# Nanobody substitutions against an IS200-like transposase domain

The target was a transposase IS200-like domain-containing protein from the Microgenomates group, possibly a single domain of it. Its site combined a helical face with neighbouring loops, and the binder was a 122-residue nanobody.

Target sequence: MPYRQTVFTNGEYYHLTTRSIGENTAFPSTDDYSRAIEIINYYSRSSVPIRYSYFRRLSSKSQADLFASLKNFRVQIICFCLMPTHYHFIVKQSQDHGINHFIHDFQDSYVKYFNNLNSRHGALFQASFRAVHITSEEQFLHTCRYVHLNPYSSNLVKNYDGLTTYPWSSLPHYLNKINYPFISEDTASKMFKDRSIFLSFTLDHAQYQKTLEFLKHHTPGV

Starting nanobody: QVQLQESGGGLVQAGGSLRLSCAASGNLSGIFYMGWYRQAPGKERELVAGIIARIIINYADSVKGRFTISRDNAKNTVYLQMNSLKPEDTAVYYCAVLIWYEGPGADVEGYWGQGTQVTVSS

The two are predicted to dock like this:
């Protein structure tokens, strides 16, 4: 039992983050990001019958048939962002222990893939993930904006075009540029109420967030 | 540069089948998306089917259950198997790829094929 950790409640919203150990690059290439996306899509579903590595080796027909049978979600993903050294999720828990199982299965599957590919052993991510309970619509919108702006505020991408097409986040999904079928549109509709206002709010603040992130990382001793 | 070569279009009677192919060549590192779009005369280009991250598949509602997209990663080729074709499937079909580059201005570039005509007669 984790010592004094957040207890996750079904139907509630949480911001989840984890960093790599030692700031090591967890996602060094398009193939690595792509594998992580595949794993998110698979393990967001409940009651998966086999490990993702075995699922991936099935025929296309068997994959389609098995995946069609996975109708229920243990977490509903509203926002995500994969960064070179860390990741963010904004989720609603759908089933008892759904968040813990999702994060553990995601990390276990990805780390086994990464270690095998790179002939390494041991953990890639820090042992416990950070979770923040989201309790208001204002907090939800601010947190979603923060997650979506991360590639811009961290200087990974240099401009709005790079940000709005960053494939490893949910922002291009909400801009209708990349469709990620694991994103819960029903839940997002309930929380955003007006998608165009949410997107305008997100993009209007991009430069401000970039300035704040720079100050956080370059202010010594505090 | 990326070049896309489509093939497999043609004239077919309603209820028939066609298989489209799109072979990608050139500098292909960073491909994360391959898909098929179509454009009928006087209409906007629309998504038909796409593959994200090698296996995450999306279909337009109008083609679900009739069309199947697949990818041969070794050949960098994407296929569209079109069954139970209807006259409203008549369009120019375009292959598209998206490539993510991590270099200066980490950005996405899109590439389109020249298109292949599919005509479904009633």
């Amino acid at each position: 039992m984790p010592y004094r950790q957040t207890v996750f409640t079904n139907g509630e919203y949480y911001h989840l983050t984890t960093r790599s150990i030692g700031e090591n690059t967890a996602f060094p290439s398009t193939d690595d990001y792509s594998r992580a996306i595949e794993i998110i899509n698979y393990y967001s579903r409940s009651s998966v019958p086999i490990r993702y590595s075995y699922f991936r080796r099935l025929s296309s027909k068997s994959q389609a048939d098995l995946f069609a049978s996975l109708k229920n979600f243990r977490v509903q993903i509203i926002c995500f962002c994969l960064m070179p050294t860390h990741y963010h999720f904004i989720v609603k828990q759908s089933q008892d222990h759904g968040i813990n199982h999702f994060i553990h299965d995601f990390q276990d599957s990805y780390v086994k893939y990464f270690n095998n590919l790179n002939s390494r052993h041991g953990a890639l991510f820090q042992a416990s993930f950070r979770a923040v309970h989201i309790t208001s619509e204002e907090q939800f919108l601010h947190t979603c904006r923060y997650v979506h702006l991360n590639p811009y505020s961290s200087n990974l991408v240099k401009n709005y075009d790079g940000l709005t097409t960053y494939p490893w986040s949910s922002l291009p999904h909400y801009l209708n540029k990349i469709n990620y079928p694991f994103i819960s549109e029903d839940t997002a509709s309930k929380m955003f109420k007006d998608r165009s206002i949410f997107l305008s709010f997100t993009l209007d603040h991009a430069q401000y967030q970039k300035t704040l992130e720079f100050l956080k990382h370059h202010t010594p001793g505090v | 540069q990326v070049q896309l070569q489509e093939s497999g279009g043609g004239l077919v009677q309603a209820g028939g089948s066609l298989r489209l192919s799109c072979a990608a060549s050139g500098n292909l590192s960073g491909i994360f998306y391959m898909g098929w779009y179509r454009q009928a005369p006087g209409k906007e280009r629309e998504l038909v089917a796409g593959i994200i991250a090698r296996i995450i598949i999306n279909y337009a509602d109008s083609v679900k259950g009739r069309f199947t997209i697949s990818r041969d990663n070794a050949k960098n080729t994407v296929y569209l198997q079109m069954n139970s074709l209807k006259p409203e499937d008549t369009a120019v079909y375009y292959c598209a790829v998206l490539i993510w580059y991590e270099g200066p201005g980490a950005d996405v570039e899109g590439y389109w094929g020249q298109g292949t005509q599919v005509t479904v007669s009633s």

All structures and effects on binding described here were computed, and none was measured at the bench. Numbering runs sequentially along each chain, without an antibody scheme. Every substitution was in the nanobody, and each mutant was built from and compared with the working design, the leading sequence at that point.

## CDR2 and the CDR3 loop

The first mutant changed isoleucine 55 to threonine in CDR2, where the isoleucine lay against target Glu38. This was predicted to strengthen binding greatly, and it became the working design. Thr55 hydrogen-bonded to target Tyr52, while binder Ala53 and the backbone of Arg54 gained contact with target Glu38. A small hydroxyl-bearing residue probably suited these polar surroundings better than a hydrocarbon.

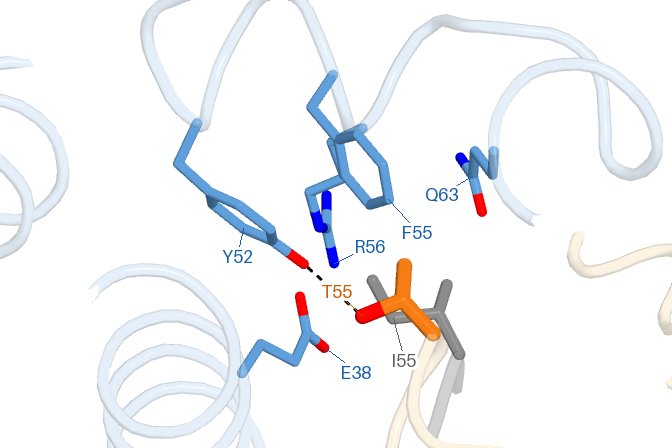
Isoleucine 55 to threonine near target Glu38 and Tyr52, with the old side chain gray, the new one orange and target residues blue. The close-ups each come from a single predicted structure, whose polar contacts are dashed; a bond that most other predictions lack is treated as absent in the text.

In CDR3, tyrosine 101 to arginine was paired with glycine 105 to aspartate. The tyrosine had no stable contact, and the glycine grazed target Leu156 and Lys158. Computed binding went up, and both were kept. Arg101 stayed free, Asp105 brushed target Lys158, and binder Trp112 reached target Pro220. Attraction to the lysine may have contributed, but neither substitution was tested alone.

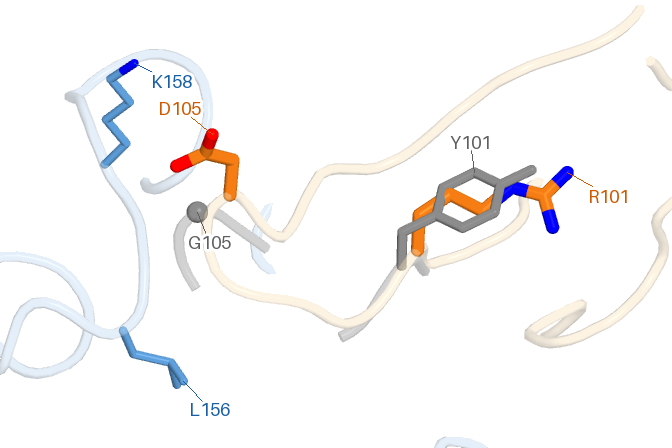
Tyrosine 101 to arginine and glycine 105 to aspartate, with target Leu156 and Lys158.

Isoleucine 56 to proline came with aspartate 105 to glutamate. The CDR2 isoleucine rested on target Ile37, Glu38, Asn41 and Pro181, whereas the aspartate only skimmed Lys158. The predicted effect was strongly negative, and the pair was dropped. The mutant could not be placed reliably on the target. Proline may have distorted CDR2, although the glutamate could not be excluded.

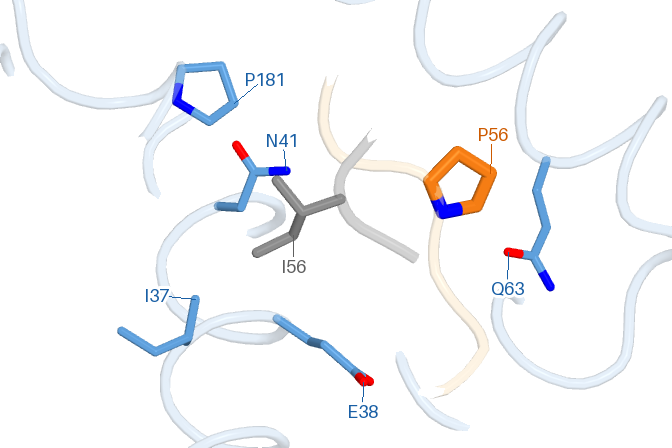
Isoleucine 56 to proline, with target Ile37, Glu38, Asn41 and Pro181.

Proline 104 to isoleucine altered a CDR3 residue with no lasting target contact. Predicted binding was essentially unchanged, and proline stayed. The isoleucine likewise found no partner.

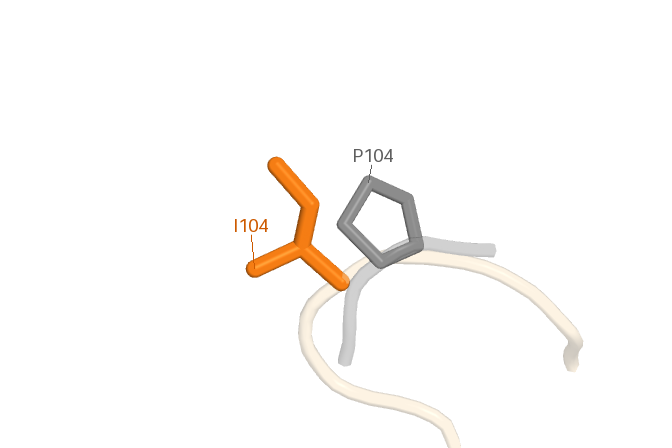
Proline 104 to isoleucine, with no target residue near enough to draw.

## Around target Thr30 and Pro167

Glycine 30 to alanine in CDR1 accompanied glutamate 102 to aspartate in CDR3. Both original residues lightly touched target Thr30, and the glutamate also skirted Pro28 and Ser29. The pair was expected to hurt and was not retained. Ala30 settled against target Thr30, while the shorter Asp102 grazed only Pro28. Either lost glycine flexibility or reduced reach could have been responsible.

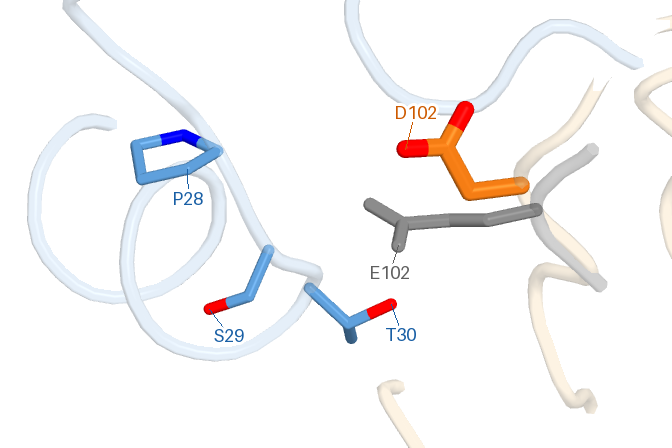
Glutamate 102 to aspartate beside target Pro28, Ser29 and Thr30.

Another mutant combined isoleucine 52 to valine with tryptophan 100 to serine. The CDR2 isoleucine contacted target Ile178 and Tyr180, and the CDR3 tryptophan covered target Tyr166, Pro167 and Trp168. Computed binding fell sharply, so both were discarded. Val52 kept only target Tyr180, and Ser100 offered just a backbone hydrogen bond to target Thr30. Lost nonpolar packing, especially by the broad indole ring, was the likely cause.

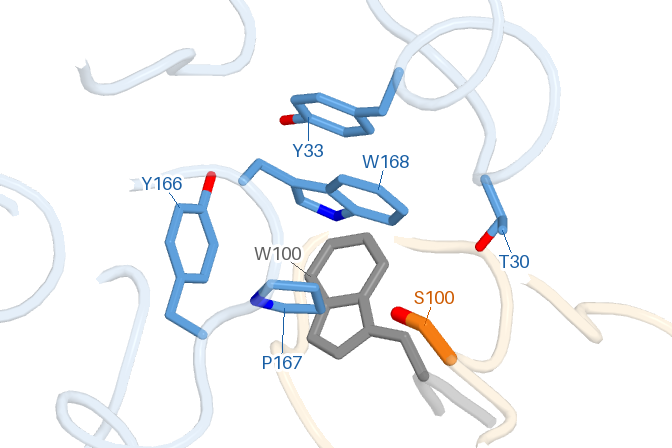
Tryptophan 100 to serine, with target Thr30, Tyr166, Pro167 and Trp168.

Alanine 53 to proline changed a CDR2 residue nestled against target Ser34 and Glu38. It was predicted to weaken binding greatly and was rejected. Pro53 kept those neighbours, and contacts appeared elsewhere, including a salt bridge from binder Asp105 to target Lys158. The contacts therefore did not explain the loss, which may have reflected backbone strain.

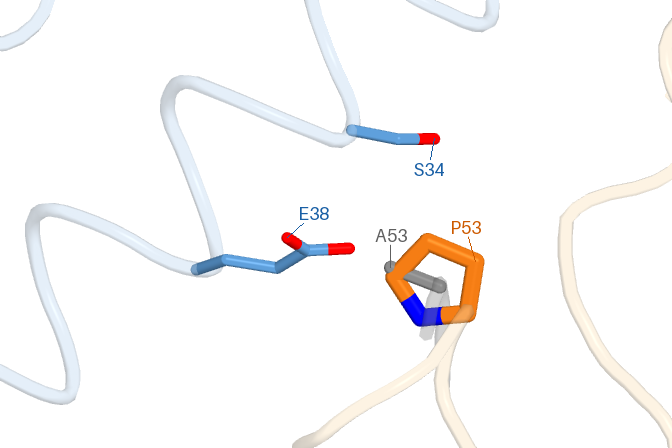
Alanine 53 to proline against target Ser34 and Glu38.

Tyrosine 111 to leucine involved a CDR3 position without a persistent target partner. The predicted effect was neutral, and tyrosine remained. Leu111 also stayed clear, and binder Trp112 left target Pro220, suggesting that this contact mattered little.

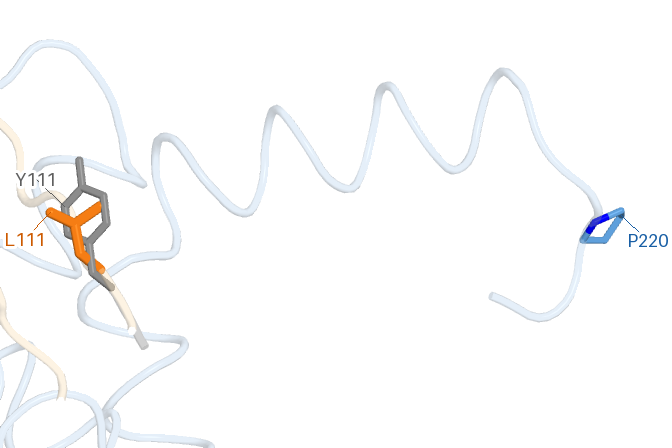
Tyrosine 111 to leucine, with target Pro220.

Glycine 30 to glutamate was combined with valine 108 to phenylalanine. The glycine grazed target Thr30, and the CDR3 valine sat on target Thr165 and Pro167. This was expected to hurt considerably, and neither was kept. Glu30 met target Thr30 but approached the similarly charged Asp31. Phe108 retained the valine's partners, while binder Trp100 exchanged target Trp168 for Thr165. Repulsion, crowding or both may have been at work.

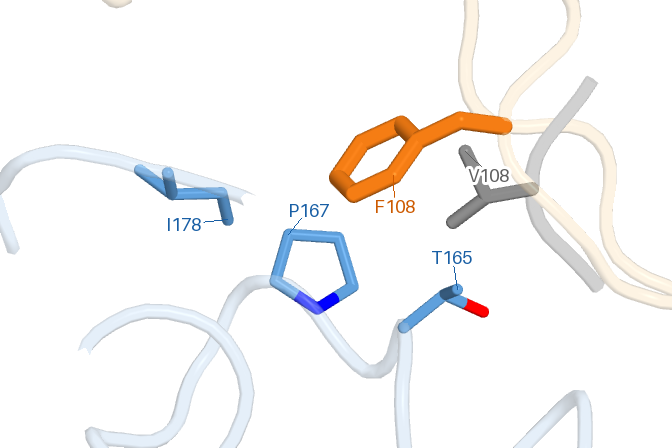
Valine 108 to phenylalanine, with target Thr165, Pro167 and Ile178.

Within CDR1, isoleucine 31 to valine joined phenylalanine 32 to proline. The isoleucine brushed target Thr30, and the phenylalanine lay across target Pro167, Trp168 and Ile178. Computed binding went down, and the working design stood. The nanobody shifted: Val31 still brushed target Thr30, Pro32 traded target Ile178 for Thr30, and CDR2 lost contacts with target Glu38. New interactions, including a salt bridge from binder Arg54 to target Asp31, apparently did not compensate.

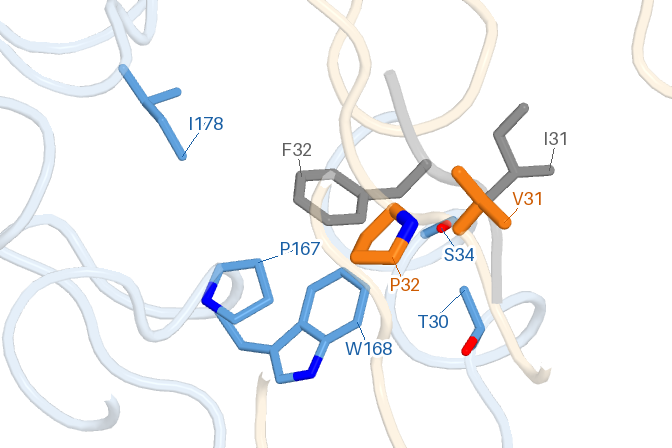
Isoleucine 31 to valine and phenylalanine 32 to proline, with target Thr30, Pro167, Trp168 and Ile178.

## The helix bearing target Glu38

Isoleucine 56 to glycine was made with aspartate 107 to serine. The isoleucine spanned target Ile37, Glu38, Asn41 and Pro181, while the CDR3 aspartate skimmed target Gly162 and Thr165. The predicted effect was a large loss, and the mutant was set aside. Gly56 scarcely reached target Asn41 and Pro181, Ser107 had no stable partner, and the CDR2 hydrogen bonds to target Glu38 and Tyr52 disappeared. The isoleucine had probably helped seat the whole loop.

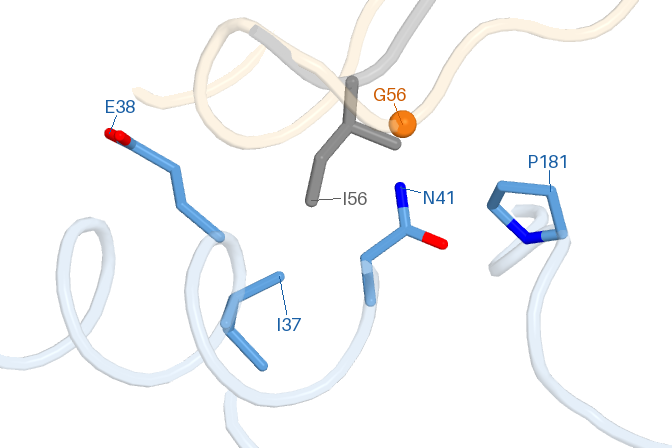
Isoleucine 56 to glycine, with target Ile37, Glu38, Asn41 and Pro181.

Arginine 54 to asparagine replaced a CDR2 residue that bonded through its backbone to target Glu38 and lay against the like-charged target Arg56. Computed binding held about level, so arginine stayed. Asn54 preserved the backbone bond, added another hydrogen bond to target Glu38 and removed the charge conflict. These apparent gains did not account for the flat result.

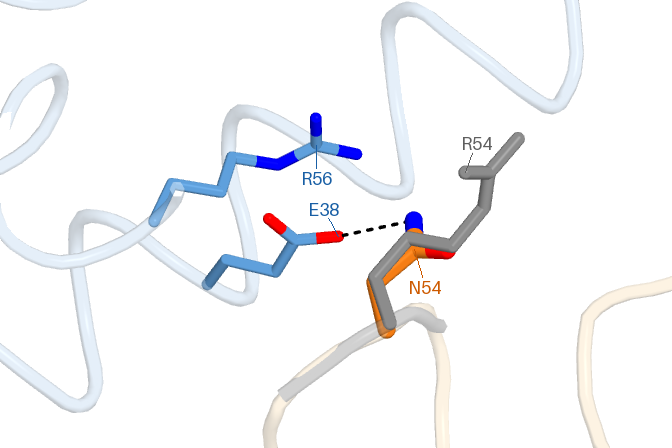
Arginine 54 to asparagine, with target Glu38 and Arg56.

## The CDR3 turn and the aromatic patch

Glutamate 102 to proline was paired with proline 104 to aspartate. The glutamate lightly contacted target Pro28, Ser29 and Thr30, and the proline had no regular partner. The pair was expected to help and entered the working design. Contacts at both positions were unchanged, but binder Trp100 gained a backbone hydrogen bond to target Thr30. Binder Phe32 released target Ile178, and Trp112 left target Pro220. Together the substitutions may have shaped CDR3 more favorably.

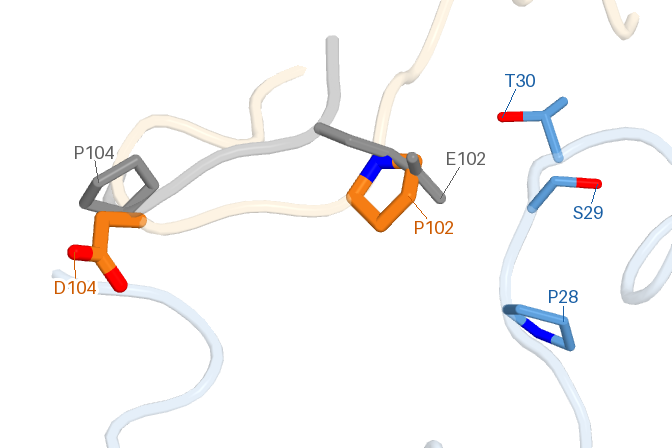
Glutamate 102 to proline and proline 104 to aspartate, with target Pro28, Ser29 and Thr30.

Tryptophan 100 to isoleucine came with proline 102 to serine. Besides its backbone bond, the tryptophan engaged target Tyr33, Tyr166, Pro167 and Trp168, while the proline grazed target Pro28 through Thr30. Computed binding dropped steeply, and neither was adopted. In a shifted pose, Ile100 lost both tyrosines and the bond, and Ser102 brushed only target Thr30. Isoleucine probably could not replace the flat ring, though the loop may also have loosened.

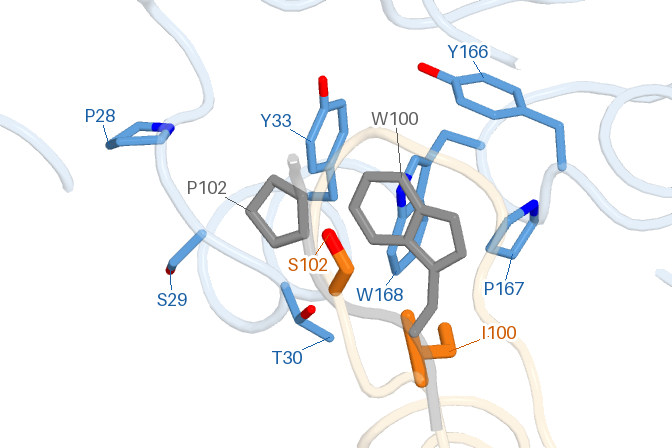
Tryptophan 100 to isoleucine and proline 102 to serine, with target Thr30, Tyr33, Tyr166, Pro167 and Trp168.

Phenylalanine 32 to aspartate accompanied isoleucine 56 to leucine. The phenylalanine rested on target Pro167 and Trp168, and the isoleucine on target Ile37, Glu38, Asn41 and Pro181. The pair was predicted to weaken binding severely and was abandoned. No dependable pose emerged. A charge against nonpolar rings was a plausible cause, leaving leucine's own effect unknown.

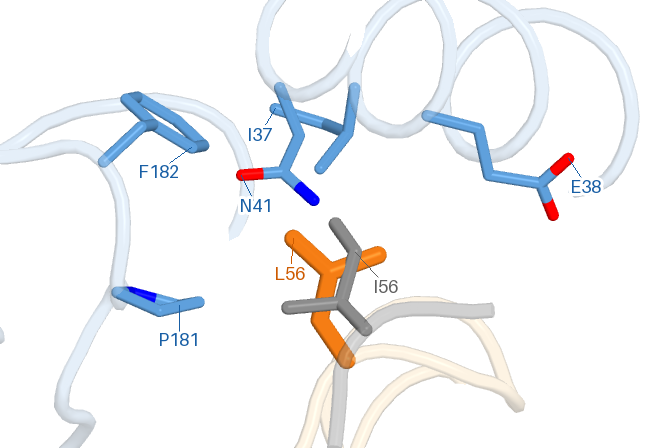
Isoleucine 56 to leucine, with target Ile37, Glu38, Asn41 and Pro181.

Phenylalanine 32 to leucine was combined with isoleucine 52 to threonine. The original residues contacted the target's Pro167–Trp168 pair and Tyr180, respectively. The predicted effect was strongly negative, and both were reverted. Placement was again uncertain, perhaps because aromatic and nonpolar packing were reduced together.

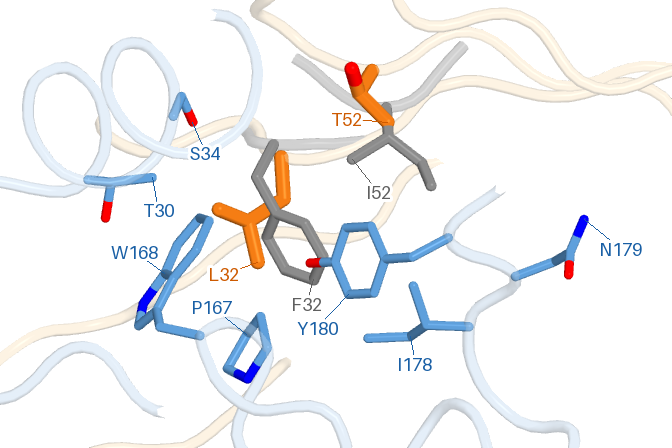
Phenylalanine 32 to leucine and isoleucine 52 to threonine, overlaid on the earlier design's pose, with target Pro167, Trp168 and Tyr180.

## Beside target Tyr52

Threonine 55 to glycine changed the residue hydrogen-bonded to target Tyr52. Computed binding went down, and threonine was retained. Gly55 made no stable contact, although binder Ile52 regained target Ile178. Since both isoleucine and glycine fared worse than threonine, the hydroxyl probably mattered.

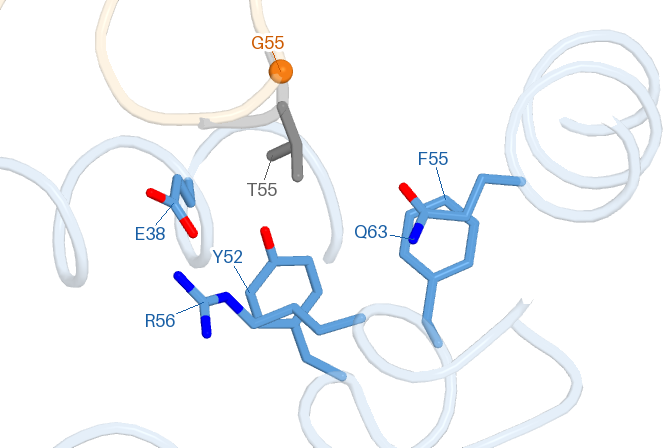
Threonine 55 to glycine, with target Glu38, Tyr52 and Phe55.

## The interface as a whole

The best design carried Thr55, Arg101, Pro102, Asp104 and Asp105. It was predicted to bind far better than the starting nanobody, with a confidently modelled interface.

Final nanobody: QVQLQESGGGLVQAGGSLRLSCAASGNLSGIFYMGWYRQAPGKERELVAGIIARTIINYADSVKGRFTISRDNAKNTVYLQMNSLKPEDTAVYYCAVLIWRPGDDADVEGYWGQGTQVTVSS

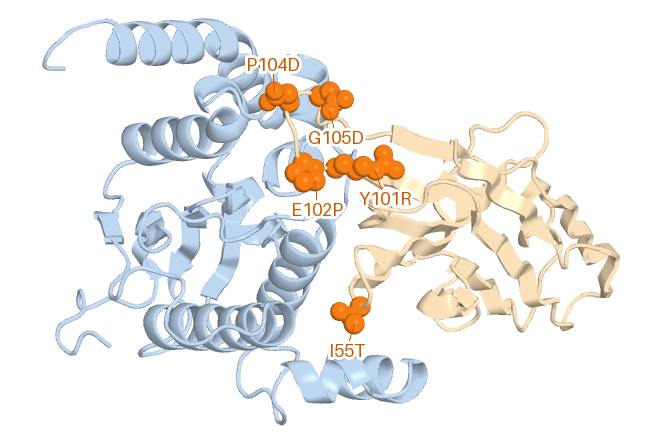
The final complex, with the target pale blue, the binder pale orange and side chains differing from the start as orange spheres.

Along the target's helical face, the predictions favored a small alanine at binder position 53, a hydroxyl at 55 for target Tyr52, and a branched hydrophobe at 56 between target Ile37 and Pro181. Position 54 accepted arginine or asparagine, each bonding to target Glu38 through its backbone. Binder Asn58 hydrogen-bonded to target Asn179 but was never varied.

Around target Pro167 and Trp168, they favored aromatic binder residues, Phe32 and Trp100, with a compact Val108 alongside and a nonpolar Ile52 against target Tyr180. In CDR3, Arg101 with Asp105 and Pro102 with Asp104 were favored as pairs, despite little direct contact.

The predictions argued against proline at binder position 53 and glycine at 55. On evidence from paired substitutions only, they also disfavored shrinking the aromatic residues, replacing Ile52 or Ile56, and enlarging Gly30 or Val108.